# Reshaping an antibody interface on 4-hydroxy-4-methyl-2-oxoglutarate aldolase

The surface this antibody Fv covers on 4-hydroxy-4-methyl-2-oxoglutarate aldolase is mostly loops. A stretch rich in lysine and arginine runs beside a patch bearing a tyrosine and a glutamate, with a tryptophan and some helical residues nearby. All structures and binding effects described here are computed, and none is measured.

Target sequence: MAISTADLYDENRDVQVAEPVLKHFGRKTAFGGEVATVHLYEDNVLMRDKLATSGNGRVLVVDGGGSTWCALLGDRMAQRAIDHGWSGVIINGCVRDSKELAKLDVGVMALATSPRKSRKNGVGAVDVPVTMAGCLIEPGDFLYADEDGIIVSDHDLLS

Starting antibody: VH: EVQLQQSGPELVKPGASVKVSCKASGYTFEKYVMYWVKQSHGKSLEWIGYIFALFDQTSYNQKFKGKATLTVDKSSSTAFMHLNSLTSEDSAVYYCAREDPDYNYAIAYWGQGTSVTVSS VL: DIVLTQSPASLAVSLGQRATISCKASQSVELWDDQFLNWYQQKPGQPPKLLIYAASNLASAIPARFSGSGSGTDFTLNIHPVQEEDAATYYCQQNYDGRYTFGGGTKLEIK

Folding the sequences together gives this model.
């Protein structure tokens, strides 16, 4: 089933539309689901641990504060998301292993790439409101992404 | 360059409190975790905790919960460690320290150390 | 907490010979091929100095006579050839999960 953010927007004018600053890195360029959130800064432990829980088709939104200093996710972490049933991961921050990510059947969006690894202290919070690309995103919102961008709704647009 | 300048030695009585300062320079203070480490004379190093100024978030070694309180003053780029209810077992050299991303976040920058001596 | 056990507690080595120091972790400090085990040198009255990070990588300005090896739970620091200035106490330290611990230390003396 192909998601069309343009069609969803035309039918739901009250959705938030993300600023066009995030790029696709995963093979799956159309994806969506209920949102889970993580807020962190240059430290991927909370994201790593959240992705090890059952995704149930959800999208994980990771607010990394917009830092481009290091990568928060690589191919092994993206494979973890697949293994636990996550539809995608959207990161206000950077990724690495982009060649390998492009082969994985999962949604991955981020600002850019960095070869630098992140800190491992567990700084941040899980299941809190986050901001990303001009959107306020809360746990339990719904997010839809494709080649044209990202929209965020407070209810399921596909049911 | 990165520099961590600690306050001077303290000689205090049992039951008192002490506040050790660590003034940072040469980097964006709030964007790095500041660690605190204890070294008793002739013994190994013990991690006390850290503070991350950007989020006002602390984490403590369970052994030091209730003993140590970590704070920062962002405007002066200074971290503080407050030790309460001092006993002779708190006599040690205390370090502030920072990781370096280029060394897989191993601790690479250390303050000069602050000697705290608790005597009856 | 991850307990780091160093051996020997002290070691006397002749100039030009090899010093070998062991560090054993109570559980693995490996995550996806990364080893979260570091080595420090400390001389009296000074803070620790980073020698080796991620088990085997030299920190900047550290002489090549220092080398580290190991993975998972078993790690080794080698100093060869030992020089006068290497007389110090050496510590392993793990940064695996934010709950850092240090080994008990190994004092190296020059015979």
């Amino acid at each position: 089933m192909a998601i069309s953010t343009a069609d969803l927007y035309d039918e739901n004018r009250d959705v938030q539309v993300a600023e066009p600053v995030l790029k696709h890195f995963g093979r799956k360029t159309a994806f969506g689901g209920e949102v889970a959130t993580v807020h962190l800064y240059e430290d991927n432990v909370l994201m790593r641990d959240k992705l090890a829980t059952s995704g149930n088709g959800r999208v994980l939104v990771v607010d990394g504060g917009g830092s481009t200093w290091c990568a928060l996710l690589g191919d092994r972490m993206a494979q973890r998301a697949i293994d636990h049933g996550w539809s995608g991961v959207i990161i206000n921050g950077c990724v690495r292993d982009s060649k390998e990510l492009a082969k994985l059947d999962v949604g991955v969006m981020a600002l850019a790439t960095s070869p630098r690894k992140s800190r491992k202290n567990g700084v941040g919070a899980v299941d809190v409101p986050v901001t990303m690309a001009g959107c306020l995103i809360e746990p339990g919102d719904f997010l839809y992404a494709d080649e044209d961008g990202i929209i965020v709704s407070d209810h399921d647009l596909l049911s | 360059e990165v520099q961590l300048q600690q306050s001077g030695p303290e000689l205090v009585k049992p039951g008192a409190s002490v506040k050790v300062s660590c003034k940072a320079s040469g980097y964006t203070f709030e964007k790095y975790v500041m660690y605190w480490v204890k070294q008793s004379h002739g013994k190994s190093l013990e991690w006390i905790g850290y503070i991350f100024a950007l989020f006002d978030q602390t984490s403590y070694n369970q052994k030091f919960k209730g003993k140590a309180t970590l704070t920062v003053d962002k405007s002066s780029s200074t971290a503080f460690m407050h030790l309460n209810s001092l006993t002779s077992e708190d006599s040690a050299v205390y370090y502030c320290a920072r990781e370096d991303p280029d060394y897989n976040y191993a601790i690479a920058y250390w303050g000069q150390g602050t000697s705290v001596t608790v005597s009856s | 907490d991850i307990v780091l056990t160093q051996s020997p507690a002290s070691l006397a080595v002749s100039l030009g010979q090899r010093a070998t120091i062991s560090c054993k972790a109570s559980q693995s400090v490996e995550l996806w091929d990364d080893q979260f085990l570091n080595w420090y040198q400390q001389k009296p009255g000074q803070p620790p100095k980073l020698l080796i990070y991620a088990a085997s990588n030299l920190a900047s300005a550290i002489p090549a006579r220092f080398s580290g090896s190991g993975s998972g739970t078993d790690f080794t620091l080698n100093i060869h050839p030992v020089q006068e200035e290497d007389a110090a106490t050496y510590y392993c330290q793990q940064n695996y999960d934010g709950r850092y611990t240090f080994g008990g230390g190994t004092k190296l003396e020059i015979k």

The prefixes H: and L: mark the antibody's heavy and light chains, and residues without a prefix belong to the target. Numbering runs sequentially along each chain and follows no antibody scheme. Each mutant is compared with the parent sequence, meaning the best design up to that point.

## The heavy chain at Tyr41 and Arg119

The first mutant has leucine in place of H:Phe55, a CDR-H2 residue whose ring lies against His39, Leu40, Tyr41, Val123 and Gly124. In this model, the mutation appears to leave the antibody worse at binding the target. Leucine reaches only Tyr41, and contacts from H:Lys31 to Tyr41 and from L:Asp34 to Lys117 also loosen. Although leucine is hydrophobic, it probably lacks the breadth to span this patch.

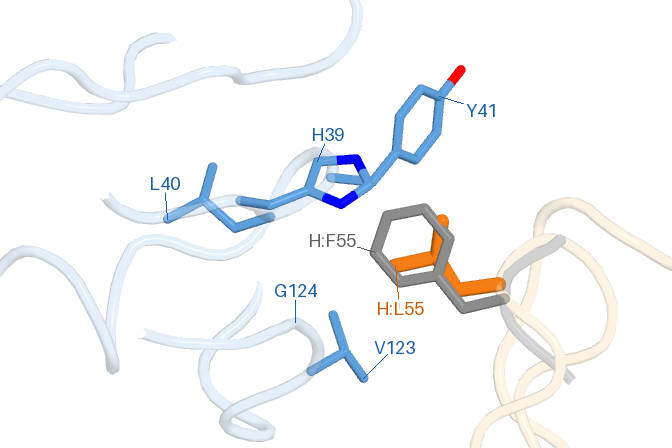
Leucine (orange) in place of H:Phe55 (gray), with the target's His39, Leu40, Tyr41, Val123 and Gly124 in blue. These views use one predicted model apiece and draw its polar contacts as dashes; the discussion ignores those that don't recur across predictions.

In CDR-H3, H:Tyr105 lies along Lys117, Ser118 and Arg119 and hydrogen-bonds to the backbone of Lys117. The antibody is changed by putting tryptophan in its place, and what follows is a predicted enhancement of binding. The indole hydrogen-bonds to the backbones of both Lys117 and Ser118 and rests against Glu42, Ser118 and Arg119. Its larger face and ring NH seem to suit this loop. H:Trp105 joins the parent sequence.

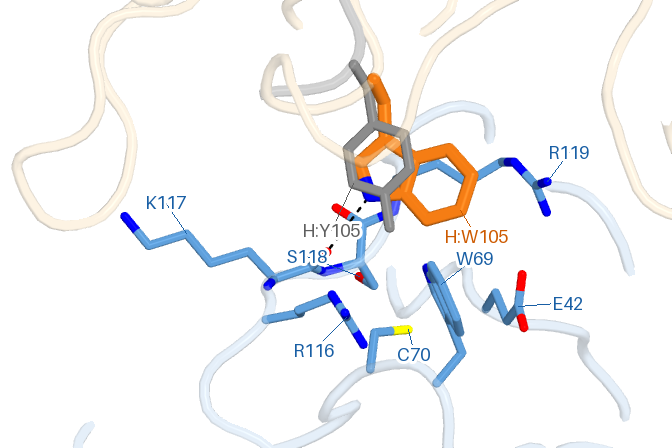
Tryptophan in place of H:Tyr105, near Glu42, Trp69, Lys117, Ser118 and Arg119.

A mutant with histidine in place of H:Phe55, the ring between Tyr41 and Val123, is built from this new parent sequence. It is predicted to be a far weaker binder. The model cannot place the antibody reliably, so there are no new contacts to read. A smaller, more polar ring may be a poor match for the patch.

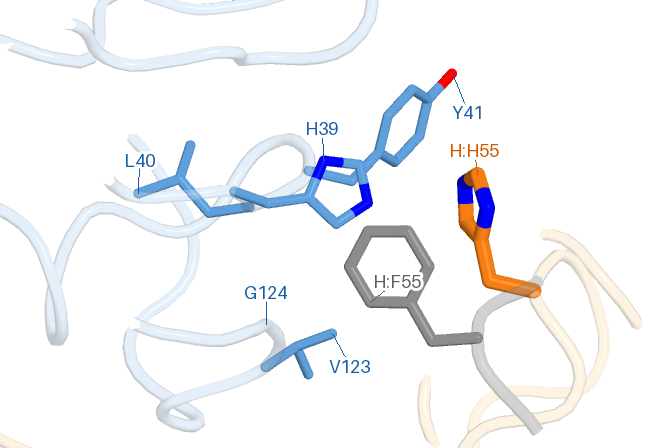
Histidine in place of H:Phe55, shown with His39, Leu40, Tyr41, Val123 and Gly124.

## The CDR3 loops along Arg119, Lys120 and Asn121

Next comes tyrosine in place of L:Gly98, whose backbone hydrogen-bonds to that of Lys120. The computed effect on affinity is strongly detrimental. Tyrosine touches Asn121, but the backbone bond is gone. Glycine allows conformations that other residues resist, so a side chain here may shift CDR-L3 and break the bond with little in return.

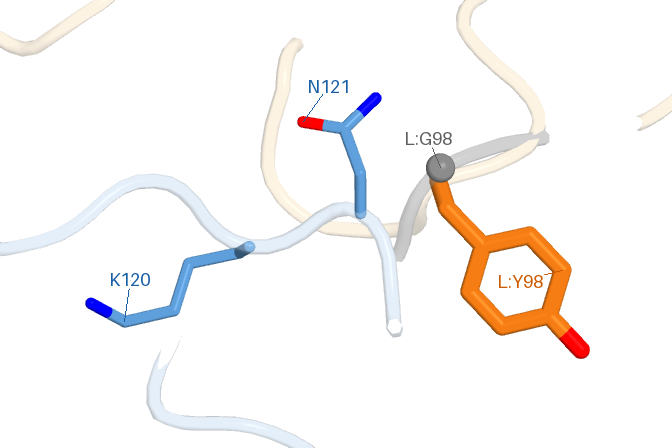
Tyrosine in place of L:Gly98, beside Lys120 and Asn121.

Another mutant has leucine in place of H:Glu99, which lies against Arg119 and forms a salt bridge with it. The predicted consequence is greatly weakened binding. No trustworthy arrangement of the complex emerges. Leucine cannot pair with a positive charge, so the likely cost is an arginine left without its partner.

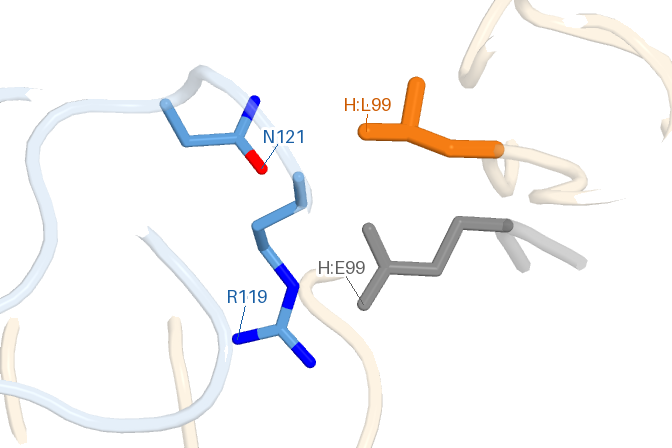
Leucine in place of H:Glu99, shown with Arg119 and Asn121.

## CDR-H2 and the light-chain loops

Three mutations now come together: tyrosine in place of H:Phe55, histidine in place of L:Trp32 and glutamate in place of L:Asp34. The original residues respectively cover the Tyr41 patch, touch Arg76 and form a salt bridge with Lys117. In this model, the combination appears to leave the antibody worse at binding. Those contacts all survive and H:Tyr55 adds a hydrogen bond to the Leu40 backbone, while H:Tyr50 loses touch with Val123. The contacts offer no clear explanation, and this mutant cannot assign blame to one mutation.

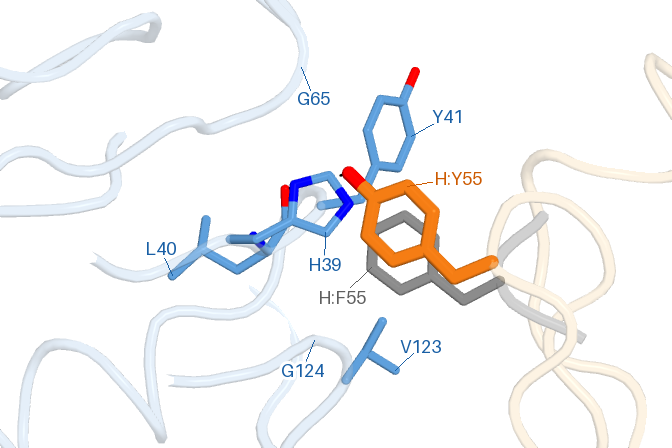
Tyrosine in place of H:Phe55, among His39, Leu40, Tyr41, Gly65, Val123 and Gly124.

The antibody is next changed by phenylalanine in place of H:Tyr50, phenylalanine in place of H:Leu54 and methionine in place of H:Asp102. In the parent sequence, H:Tyr50 contacts Asn121 and Val123 and hydrogen-bonds to the Asn121 backbone, H:Leu54 meets Tyr41, and H:Asp102 grazes Arg116. What follows for predicted binding is no net effect, and the parent sequence stays.

Both phenylalanines keep the old packing, though the hydrogen bond disappears with the hydroxyl. Methionine finds no lasting partner, and H:Phe52 gains contact with Arg119. The mutations may each matter little, or their effects may cancel.

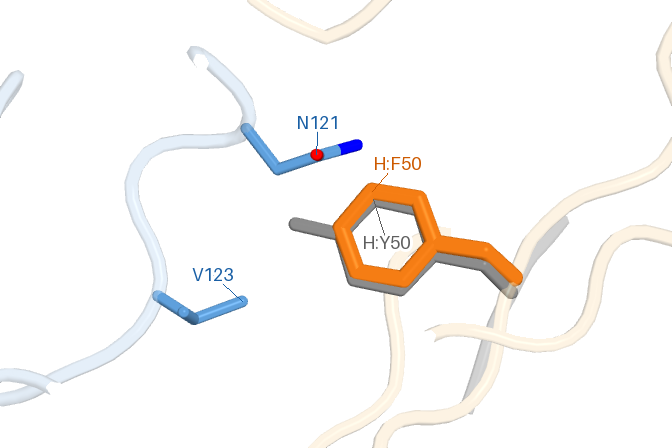
Phenylalanine in place of H:Tyr50, next to Asn121 and Val123.

A mutant is then built with leucine in place of L:Asp97, which only brushes Lys120 and Asn121. It is predicted to be the stronger binder. Leucine extends toward Val45 and Arg48 as well, but all its contacts remain faint and explain little. One possibility is that it helps to remove a carboxylate that sheds water on binding without forming a salt bridge. H:Trp105 and L:Leu97 are now both in the parent sequence.

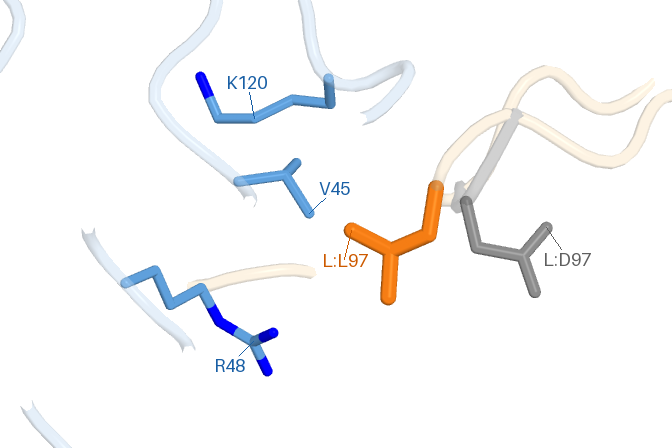
Leucine in place of L:Asp97, near Val45, Arg48 and Lys120.

On this background, tyrosine in place of H:Phe55 is tested alone, at the site lined by His39, Leu40, Tyr41, Val123 and Gly124. The expected effect on affinity is strongly detrimental. Tyrosine keeps these neighbours and again bonds to the Leu40 backbone, but H:Lys31 loses its backbone hydrogen bond to Arg119 and H:Tyr50 parts from Val123. Making room for the hydroxyl may displace the nearby loops. An added hydrogen bond has to be weighed against what moves around it.

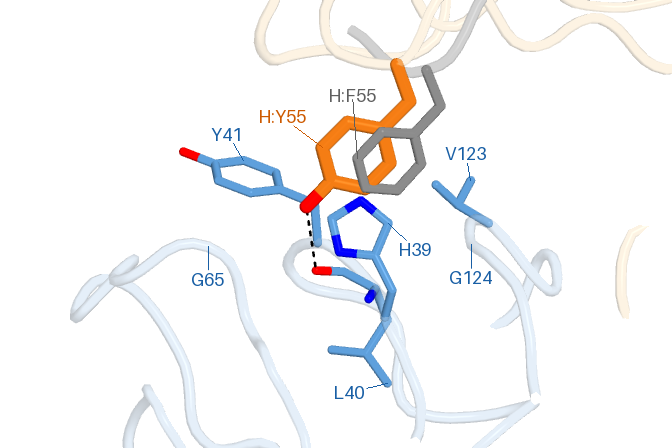
Tyrosine in place of H:Phe55, with His39, Leu40, Tyr41, Gly65, Val123 and Gly124.

## CDR-H1 and the CDR3 loops, from Tyr41 to Lys120

The next mutant combines leucine in place of H:Lys31, arginine in place of H:Pro101 and proline in place of L:Leu97. Beforehand, H:Lys31 touches Tyr41 and bonds through its backbone to Arg119, H:Pro101 rests on Trp69, and L:Leu97 skims the surface around Lys120. The predicted consequence is strengthened binding, and all three mutations enter the parent sequence.

H:Leu31 keeps the lysine's contacts, H:Arg101 stays on Trp69 while adding a salt bridge to Glu42, and L:Pro97 settles against Lys120. Elsewhere, H:Phe52 gains Arg119, H:Tyr50 leaves Val123, and L:Gly98 loses its backbone bond to Lys120. The new salt bridge is a plausible source of the gain, but the credit cannot be divided from this mutant.

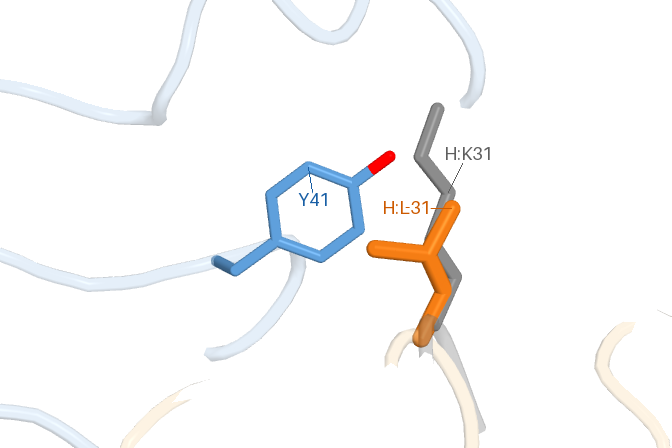
Leucine in place of H:Lys31, beside Tyr41.

Now tryptophan goes in place of L:Gly98, which at this stage only grazes Lys120. In this model, it appears to leave the antibody no better or worse at binding, and it is not kept. The indole reaches Val45. The contrast with tyrosine at this position may reflect the background, since this parent sequence no longer has the backbone bond to lose. The side chains also differ, so that reading is tentative.

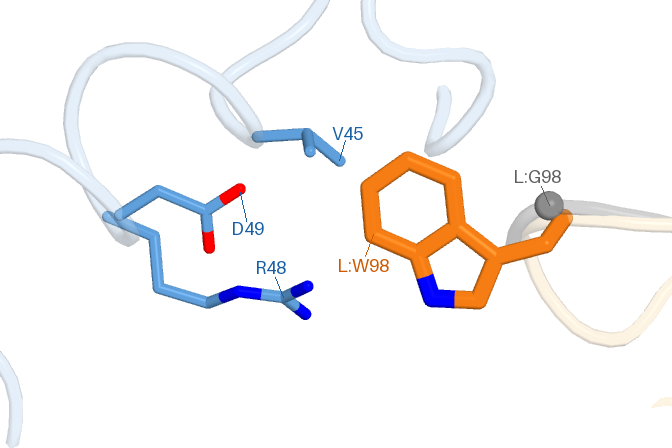
Tryptophan in place of L:Gly98, near Val45, Arg48 and Asp49.

Further along CDR-L3, the antibody is changed by threonine in place of L:Tyr100, which hydrogen-bonds to Asn121. No net effect on binding follows in the prediction, and tyrosine stays. The shorter threonine makes no consistent contact with the target, which suggests that this hydrogen bond contributes little. Water can often replace such a partner at small cost.

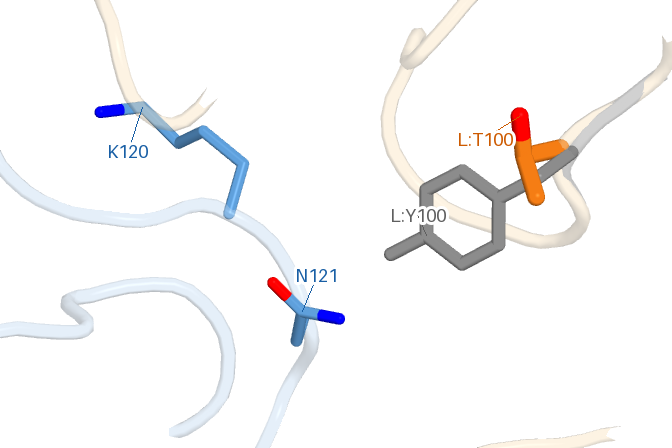
Threonine in place of L:Tyr100, shown with Lys120 and Asn121.

Another mutant is built with isoleucine in place of H:Arg101, the residue that pairs with Glu42 and lies on Trp69. It is computed to be a much weaker binder. Isoleucine touches Trp69 and Arg116 but cannot form the salt bridge. The interface also rearranges: H:Val33, H:Phe52 and H:Glu99 lose their packing against Arg119, while H:Tyr32 meets Arg119, H:Val33 meets Asn121 and H:Tyr50 regains Val123. Arginine therefore seems to matter in this background, probably both for its charge and for how the heavy chain sits.

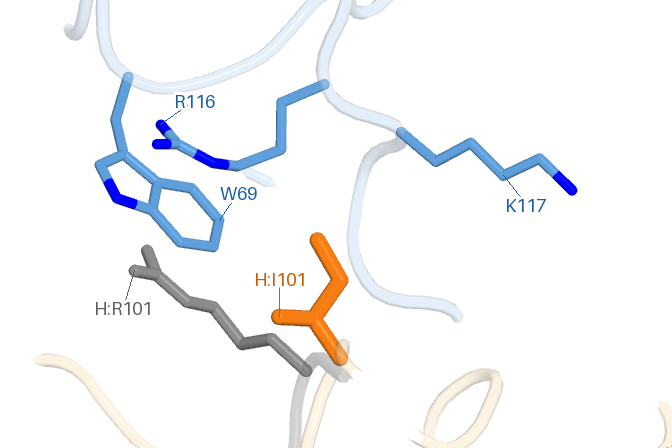
Isoleucine in place of H:Arg101, with the old binder laid onto the new pose near Trp69, Arg116 and Lys117.

## CDR-H1 and CDR-H2 around Tyr41 and Asn121

In CDR-H2, isoleucine goes in place of H:Phe52, whose ring touches Tyr41, Arg119 and Val123. The modelled effect on affinity is detrimental. Isoleucine retains only Val123, and H:Trp105 loses its hydrogen bonds to the backbones of Lys117 and Ser118. A flat aromatic ring probably bridges the neighbouring target loops in a way that a shorter, branched side chain cannot.

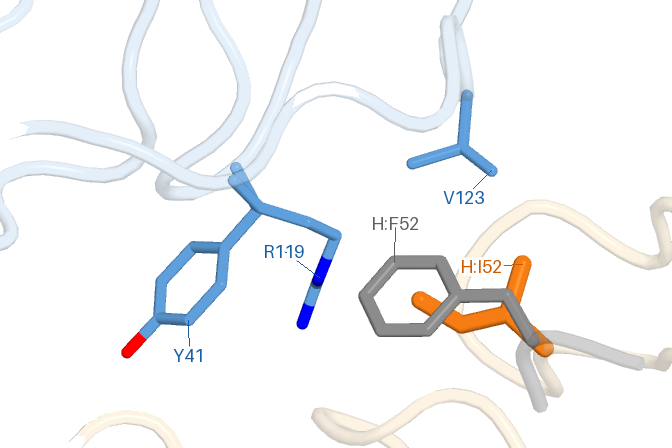
Isoleucine in place of H:Phe52, with Tyr41, Arg119 and Val123.

The following mutant carries histidine in place of H:Tyr35, leucine in place of H:Phe55 and asparagine in place of L:Asp34. The old residues respectively hydrogen-bond to Asn121, cover the Tyr41 patch and pair with Lys117. The predicted consequence is greatly weakened binding. The modelled complex is too uncertain to supply contacts. Leucine at H:55 is unfavorable alone in the starting antibody, and shortening H:35 or neutralizing L:34 could add to the cost, but their shares are unknown.

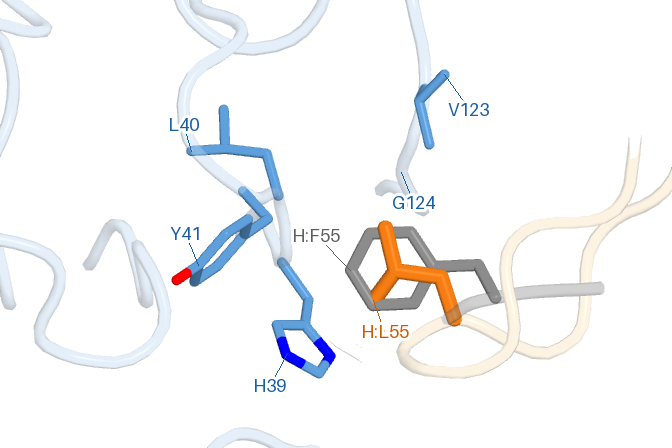
Leucine in place of H:Phe55, shown with His39, Leu40, Tyr41, Val123 and Gly124.

Another combination puts glutamine in place of H:Val33, glutamate in place of H:Tyr50 and glutamate in place of H:Asp102. The valine rests against Arg119, the tyrosine touches Asn121 and bonds to its backbone, and the aspartate brushes Trp69. In this model, the set appears to leave the antibody worse at binding.

H:Gln33 keeps Arg119 and bonds to Asn121, but H:Glu50 hardly reaches Asn121 and H:Glu102 remains marginal. H:Tyr35 switches its hydrogen bond from Asn121 to Arg119, which loses its links to H:Leu31 and H:Phe52. Losing the ring at H:50 and reshuffling this network may both contribute. Extra negative charge near a basic loop is evidently no guarantee of a predicted gain.

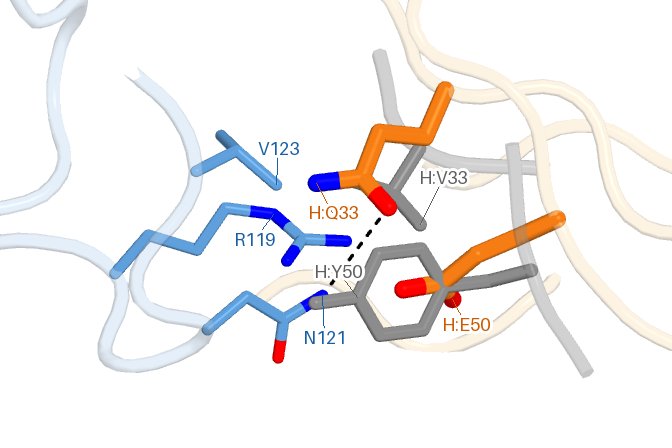
Glutamine in place of H:Val33 and glutamate in place of H:Tyr50, near Arg119, Asn121 and Val123.

In CDR-H1, the antibody is changed by tyrosine in place of H:Leu31, which touches Tyr41 and bonds through its backbone to Arg119. What follows for computed binding is no net effect, so leucine stays. Tyrosine makes the same contacts, as lysine does in an earlier parent sequence. The position is probably tolerant because its hydrogen bond comes from the main chain and quite different side chains can lean on Tyr41.

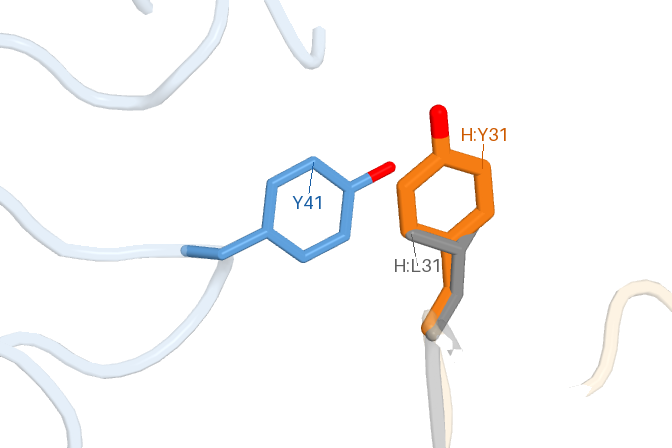
Tyrosine in place of H:Leu31, beside Tyr41.

## The interface as a whole

The best design overall has leucine in place of H:Lys31, arginine in place of H:Pro101, tryptophan in place of H:Tyr105 and proline in place of L:Asp97. It is predicted to bind far better than the starting antibody, and its interface is modelled with confidence.

Final antibody: VH: EVQLQQSGPELVKPGASVKVSCKASGYTFELYVMYWVKQSHGKSLEWIGYIFALFDQTSYNQKFKGKATLTVDKSSSTAFMHLNSLTSEDSAVYYCAREDRDYNWAIAYWGQGTSVTVSS VL: DIVLTQSPASLAVSLGQRATISCKASQSVELWDDQFLNWYQQKPGQPPKLLIYAASNLASAIPARFSGSGSGTDFTLNIHPVQEEDAATYYCQQNYPGRYTFGGGTKLEIK

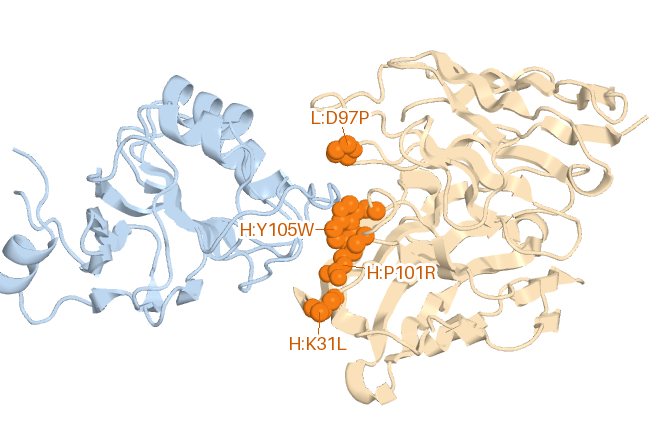
The whole final complex, with the target in pale blue, the antibody in pale orange and the side chains that differ from the start as orange spheres.

The predictions favor aromatic rings across Tyr41 and Val123, specifically phenylalanine at H:52 and H:55. In CDR-H3 they favor tryptophan at H:105 against the backbone of Lys117 and Ser118, along with matched charges: glutamate at H:99 for Arg119 and arginine at H:101 for Glu42. At L:97 they lean toward a nonpolar residue, with leucine helpful alone and proline tested only in combination. There is more latitude at H:31 and L:100.

The changes to avoid, by these predictions, are making H:55 smaller or more polar, even by a hydroxyl, removing the ring at H:52, and replacing the charges at H:99 or H:101 with aliphatic side chains. Bulk at L:98 also looks risky while its backbone still bonds to Lys120. Overall, the modelled target prefers closely fitted rings and charges placed directly opposite their partners.